The target is an SMI1/KNR4 family protein from bacteria.

Target sequence: MNNYQELLPTGYQWVKKQSIFGYEPFSQLQPWYLLSEEKIFWVHKNWRTDKKILVFAQRQDCDSLAGINFDENLNEFNEIYLIQGWTPEGFEIIETYKTFWEWFKSVIDDIQEWVEVE

Starting antibody Fv, with heavy (HC) and light (LC) chains each numbered sequentially: VH: QVQLQESGPGLVKPSETLSVTCTVSGGSVSEEFNFSGWIRQPPGKGLEWIGSIFYNGKTFYNPSLKSRVTISVDTSKNQFSLKLSSVTAADTAVYYCARTPSVEVPLIPLVSRGLFAHWGQGTLVTVSS VL: DIQMTQSPSTLSASVGDSVTITCRASQSIRYELAWYQQKPGKAPKLLIYKASILESGVPSRFSGSGSGTEFTLTISSLQPDDFATYYCQQFNKPPFTFGQGTKLEIK

Predicted starting complex, target first:
Amino acid sequence: MNNYQELLPTGYQWVKKQSIFGYEPFSQLQPWYLLSEEKIFWVHKNWRTDKKILVFAQRQDCDSLAGINFDENLNEFNEIYLIQGWTPEGFEIIETYKTFWEWFKSVIDDIQEWVEVE
Amino acid sequence: QVQLQESGPGLVKPSETLSVTCTVSGGSVSEEFNFSGWIRQPPGKGLEWIGSIFYNGKTFYNPSLKSRVTISVDTSKNQFSLKLSSVTAADTAVYYCARTPSVEVPLIPLVSRGLFAHWGQGTLVTVSS
Amino acid sequence: DIQMTQSPSTLSASVGDSVTITCRASQSIRYELAWYQQKPGKAPKLLIYKASILESGVPSRFSGSGSGTEFTLTISSLQPDDFATYYCQQFNKPPFTFGQGTKLEIK
């Protein structure tokens, strides 16, 4: 069992503690869900890169992933990358958020769009 | 391998409701992370996405048709259906049901909500008096 | 809505030729483009997704490239079975839209 939880930022810990999220098939953050502990993964162990990005969340309706960027010493940069996996080059960074909270604000925008789509 | 088969009446009168059903075999209509969709093609013309239904029941409709479209699932029959109300001659088309791919991935599924890998053979529906 | 424009509308070629079909999106769709082949009276068949990834069972003479707004489908060493209509489709943002099609005819 991997202990990646301790590497994740305070905002992630707060969200998880509130029990306002879920995993498949239901999430209170639809269309986003947090990956279960056994599914949290490093980008460099799945796609060719020297970047240390720890993926912790995924969209249910597309292949967008959220990951946190680290330096080589595993110090947190506080950046969250929105990435798309399974691209011709392996993966692509779509957006960068300076903090977990900036990314989480974008999650709220995605939830609004999800709810208002009929 | 997943297979899709459309069924329904081939002729619908103007102002009535067009109804087509897609039967899924070789897989479940409610398979996780899959979208089931409807696409139409007027004779001799291009393809138009009508709408899709996600495995959890959430629907997505083309805004141009949204006021007239309903997509639903019957899990007991392994089917999903299209209803298009208030039809006119412009709704004459071949109606295809389709489904997103099931892609094997290391840890999590590849999900592509508008990508259709599995298609039925199509059924022509004519709107005529 | 994202408009998808294909060129050419009709393409004539001989068995053994190599051909290229282009597809332009009205705004960036990154890699979220698919190519379909459709023969008369048949459903579309998915050939390529994510701009360049071949669907299982599709011959390697089919290839795709591009990102953003400009995409190409290349068919090398044309076979008789390849004469069909080809559609690009974006799956970036609903409504999911198709190009108008390119008919590949035998010369």

Every structure and outcome here reflects a computer model's reading of the interface, and none comes from an experiment.

If HC Y55E, T59H and Y61W are made together, binding is likely to be comparable to that of the starting antibody, our parent sequence until a mutant improves on it. In CDR-H2, HC Y55 rests on target P25, HC T59 grazes target V117 and E118, and HC Y61 lies against target E118. None of the replacements holds a steady contact, which suggests that the originals contribute little.

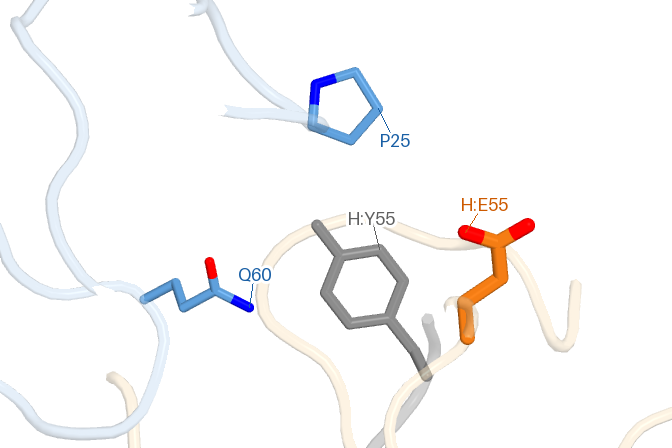
HC Y55E beside target P25 and Q60, with the old side chain gray, the new one orange and target residues blue. Only one of the repeated predictions is pictured each time, with dashes for its possible hydrogen bonds; the text goes by what most predictions agree on, which may be fewer bonds.

HC F60L, compared with the parent sequence, produces roughly equivalent predicted binding. The CDR-H2 phenylalanine covers target W114 and V117, whereas leucine only brushes V117. New hydrogen bonds from HC Y55 to the target P25 backbone and from HC N56 to target Q30 may compensate. The swap is not kept.

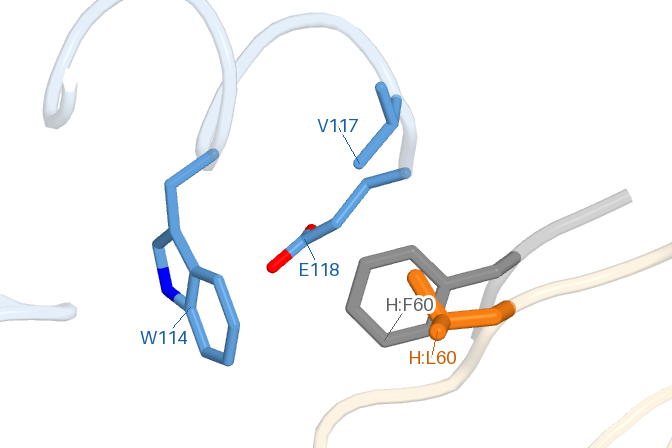
HC F60L with target W114, V117 and E118.

When HC Y61V, HC V105P and LC Y31E are introduced, the complex is predicted to be weaker. Originally, HC Y61 meets target E118, HC V105 meets target W86, and LC Y31 lies across target T87, P88 and E92. The mutant cannot be placed reliably, so its contacts are unknown. Trading a ring for a negative charge beside target E92 could be costly, but the swaps cannot be separated.

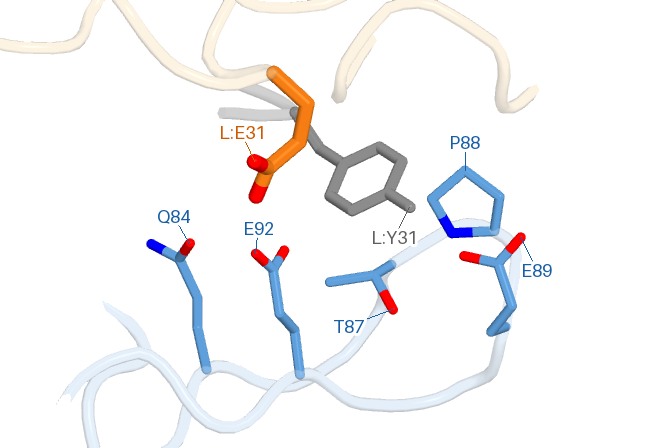
LC Y31E with target Q84, T87, P88 and E92.

If HC L107I, HC V111D and LC E32R are made, predicted binding is far poorer. In the parent sequence, HC L107 touches target F41, HC V111 sits against target D61 and C62, and LC E32 hydrogen bonds to target Q84 near D63. No trustworthy arrangement emerges for the mutant. One plausible problem is that HC D111 would bring a carboxylate close to target D61 and D63, both already negative.

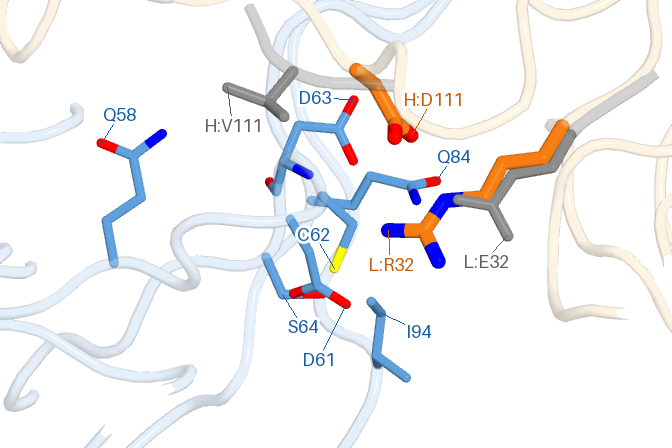
HC V111D and LC E32R, overlaid on the parent's pose, with target D61, C62, D63 and Q84.

HC P106G with V111A produces far tighter predicted binding, and this mutant becomes the parent sequence. The contacts of these CDR-H3 positions do not explain the gain: HC G106 still skims target N46, and HC A111 keeps both the packing on target D61 and C62 and the backbone hydrogen bond to D63. Their neighbors shift, however. HC V103 settles onto target W86 as HC I108 leaves it, and HC V105 moves from target W86 to W47. HC K58 also gains a salt bridge to target E118. A flexible glycine and a smaller alanine may together let the loop seat better.

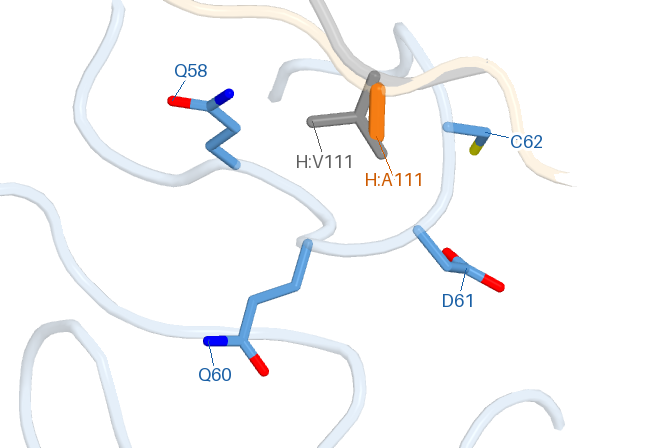
HC V111A with target Q58, Q60, D61 and C62.

When HC N56V, V103S and V105F are introduced, the modelled complex is weaker. HC F105 reaches beyond target W47 to F41, L65 and G85, and HC S103 stays on target W86. However, HC V56 only grazes target F26, where asparagine rested, and HC L115 loses target W86. The larger ring's extra contacts apparently do not repay the combined changes.

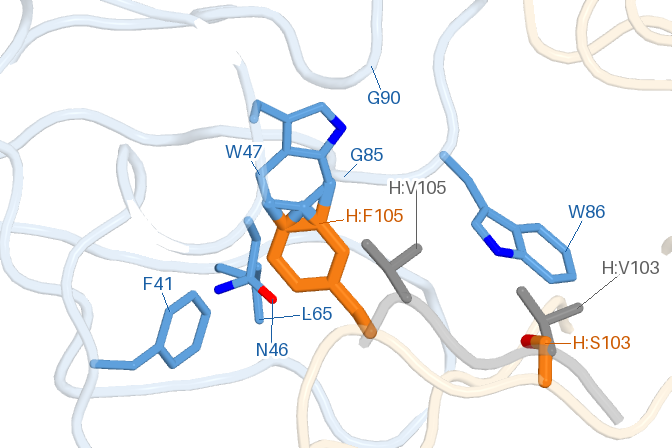
HC V105F and V103S with target F41, W47, L65 and W86.

If HC F35W and V103H are made, binding is expected to be comparable. In CDR-H1, tryptophan preserves the packing on target D61 and adds a hydrogen bond to its backbone, while HC H103 takes valine's place on target W86. Target E118 gains contacts with HC Y61 but loses its salt bridge to HC K58. These changes may cancel, and the parent sequence stays.

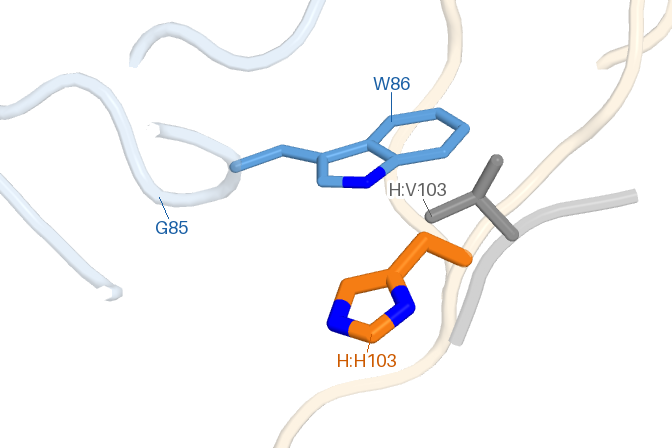
HC V103H with target G85 and W86.

HC F54L, V103H and P109K, compared with the parent sequence, produce tighter predicted binding and are all carried forward. In CDR-H2, HC L54 keeps target W114 but gives up the phenylalanine's contacts with target Q60 and D61. HC H103 remains on target W86, and HC K109 bonds to target Q58 through its backbone, as proline did. Nearby, HC V105 gains target F41 and HC L110 gains target L65, so the benefit may lie in better hydrophobic packing along CDR-H3.

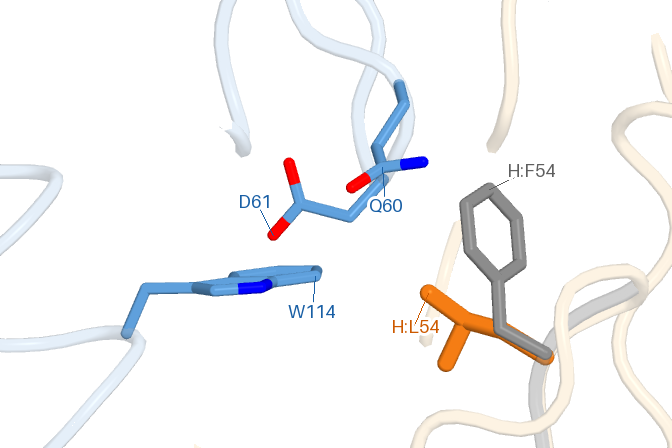
HC F54L with target Q60, D61 and W114.

When HC F35L, F60P and S112D are introduced, the complex is predicted to be far weaker. HC L35 loses the ring's hold on target D61, and HC P60 abandons target W114 and scarcely reaches V117. HC S112 only brushed target D61, but aspartate there puts a negative charge near target D63. Lost aromatic packing and repulsion probably both contribute.

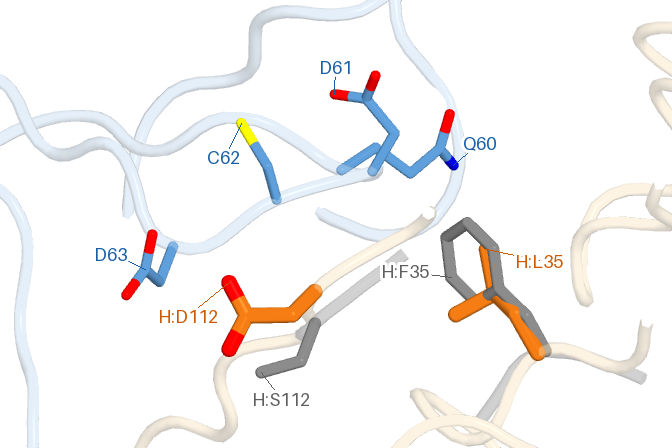
HC S112D and F35L with target Q60, D61, C62 and D63.

If HC H103V is made, restoring the original valine, binding is likely to be comparable. Either side chain lies against target W86. This suggests that the earlier gain owes more to HC F54L, P109K or both than to histidine, which nevertheless stays in the parent sequence.

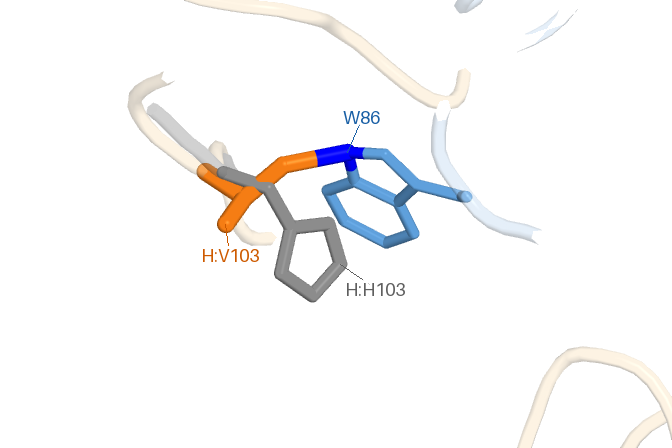
HC H103V with target W86.

HC L110Y, HC A111Y and LC R30M produce far looser predicted binding than the parent sequence. HC Y110 keeps target D63 and W86 but trades the leucine's contact with target L65 for C62. HC Y111 loses the alanine's packing, and its backbone pairs with target Q60 and C62 instead of D63. LC M30 touches target I94, as arginine did. The bulky rings seem to push CDR-H3 out of its close fit.

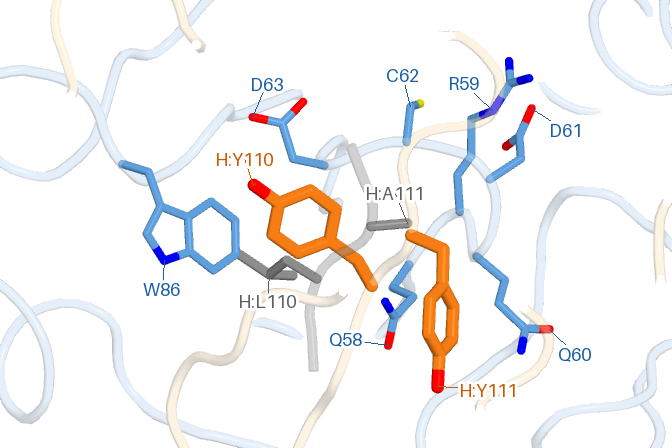
HC L110Y and A111Y with target Q60, D61, C62, D63 and W86.

When HC N56S is introduced, the modelled complex is tighter, and serine joins the parent sequence. Asparagine at this CDR-H2 position only skims target Q30, Y33 and Q60, while the shorter serine nestles against target F26. The light chain adjusts too: LC Y31 takes over from LC E32 in hydrogen bonding to target Q84 and shifts from target E92 to T87, while LC K50 bonds to the target W86 backbone. A small local change may thus help the whole Fv settle.

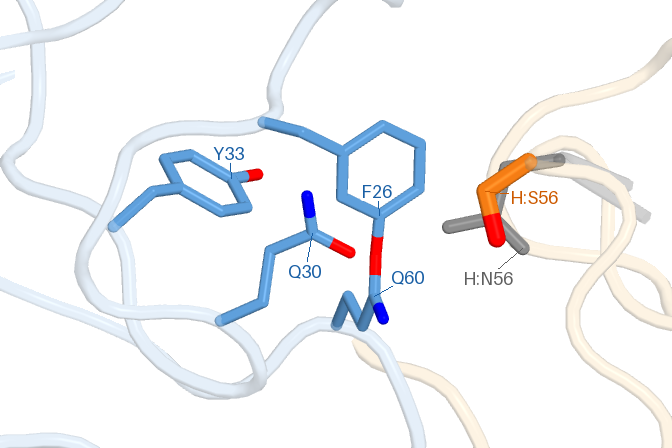
HC N56S with target F26, Q30, Y33 and Q60.

If HC R113S is made, binding is likely to be poorer. This CDR-H3 arginine holds target D61 through packing, a salt bridge and a backbone hydrogen bond, whereas serine makes only glancing contact with target D61 and C62. The long, positive side chain appears worth having even with the like-charged target R59 nearby.

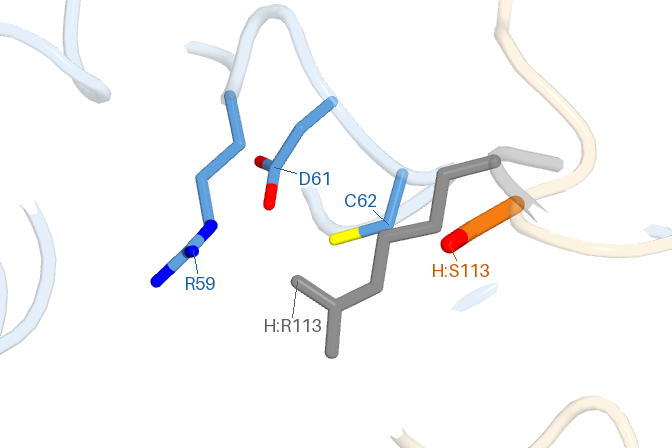
HC R113S with target R59, D61 and C62.

LC Y31V, compared with the parent sequence, produces looser predicted binding. The CDR-L1 tyrosine lies on target T87 and P88 and hydrogen bonds to Q84. Valine, with neither ring nor hydroxyl, merely brushes target E92, and LC R30 loses its salt bridge to that residue. This site seems to reward reach and polarity together.

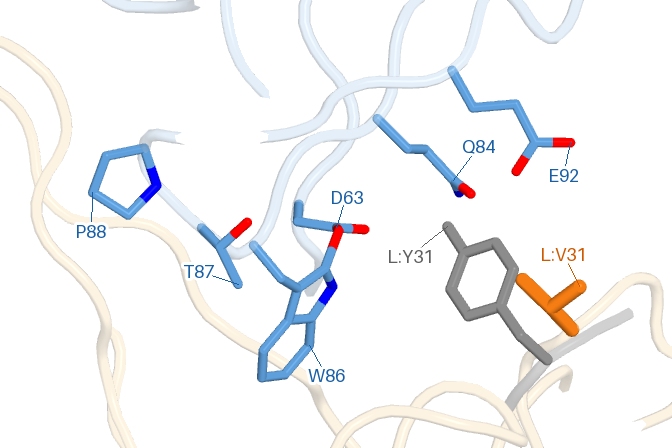
LC Y31V with target Q84, T87, P88 and E92.

When HC S102I, I108M and L110N are introduced, the complex is predicted to be far weaker. HC I102 loses serine's faint contact with target W86. HC M108 keeps target F41 but leaves K39, spreading over L35, Q58, L65 and W86. HC N110 gives up leucine's packing on target D63, L65 and G85 for contact with W86 and a hydrogen bond to the C62 backbone. Losing a hydrophobic anchor is a reasonable explanation, although no swap is tested alone.

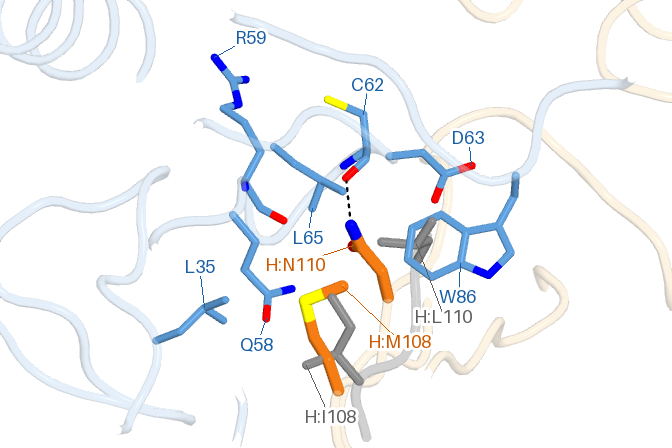
HC L110N and I108M with target L35, Q58, C62, L65 and W86.

If HC F60W and I108Q are made, binding is expected to be poorer. Tryptophan extends the contacts of HC position 60 from target W114 and V117 to D61 and E118. HC Q108 hydrogen bonds to target Q58 but leaves F41, and HC P101 and H103 both come off target W86. The new polar contact may be a poor exchange for nonpolar packing across CDR-H3.

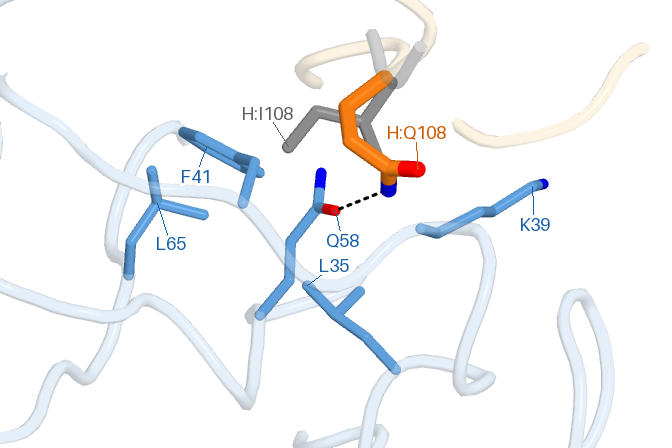
HC I108Q with target L35, K39, F41 and Q58.

HC Y55R, S56D and I108Y produce looser predicted binding than the parent sequence. HC R55 bonds to the backbone of target Y23 and P25, where tyrosine only grazed target E24. HC D56 exchanges packing on target F26 for a hydrogen bond to Q30. HC Y108 spreads from target F41 onto W47, L65 and W86 and bonds to D63, but HC V105 loses target F41 and N46, and HC P101 loses target W86. The larger ring may gain its contacts by displacing its neighbors.

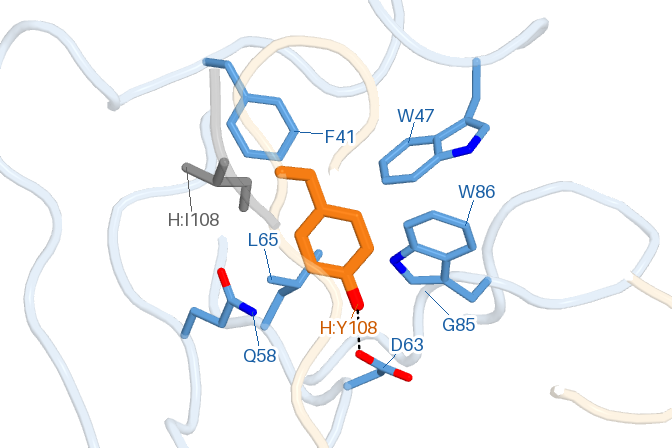
HC I108Y with target F41, W47, D63, L65 and W86.

The best design overall carries HC F54L, N56S, V103H, P106G, P109K and V111A, with the LC unchanged. It is predicted to bind far better than the starting antibody, and its interface is modelled with confidence.

Final sequence: VH: QVQLQESGPGLVKPSETLSVTCTVSGGSVSEEFNFSGWIRQPPGKGLEWIGSILYSGKTFYNPSLKSRVTISVDTSKNQFSLKLSSVTAADTAVYYCARTPSHEVGLIKLASRGLFAHWGQGTLVTVSS VL: DIQMTQSPSTLSASVGDSVTITCRASQSIRYELAWYQQKPGKAPKLLIYKASILESGVPSRFSGSGSGTEFTLTISSLQPDDFATYYCQQFNKPPFTFGQGTKLEIK

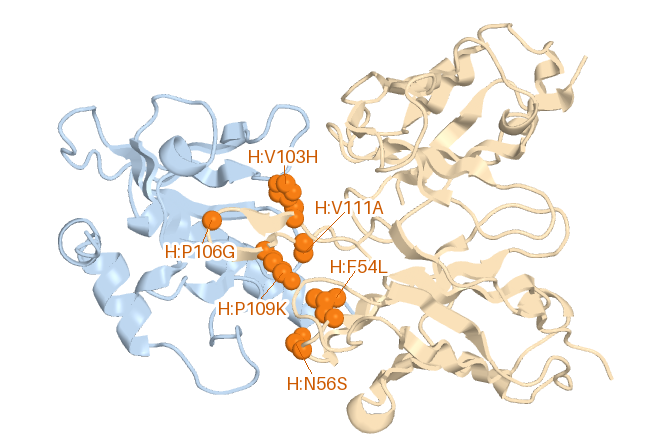
The whole final complex, with the target pale blue, the binder pale orange and side chains that differ from the start as orange spheres.

The predictions favor a closely fitting CDR-H3 that serves two kinds of target surface. Along the acidic stretch from target D61 to D63, they favor a small residue at HC 111 with its backbone paired to target D63, and arginine at HC 113, supported by an aromatic ring at HC 35 and the positive LC K50. Over target F41, W47, L65 and W86, they favor moderately sized aliphatic side chains at HC 105, 108 and 110, with either histidine or valine at HC 103. Glycine at HC 106 and lysine at HC 109 both replace prolines in improved designs, though neither is tested alone.

Around this core, the models prefer serine at HC 56 against target F26 and tyrosine at LC 31 against target Q84, T87 and P88, while the hydrophobic HC L54 and F60 cover target W114. They disfavor trimming HC R113 or LC Y31. Less certainly, because the swaps come in groups, they also disfavor acids at HC 111 or 112, bulky rings at HC 105, 108, 110 or 111, and polar amides at HC 108 or 110. Added contacts are no guarantee of better predicted binding, especially when neighboring residues lose their own.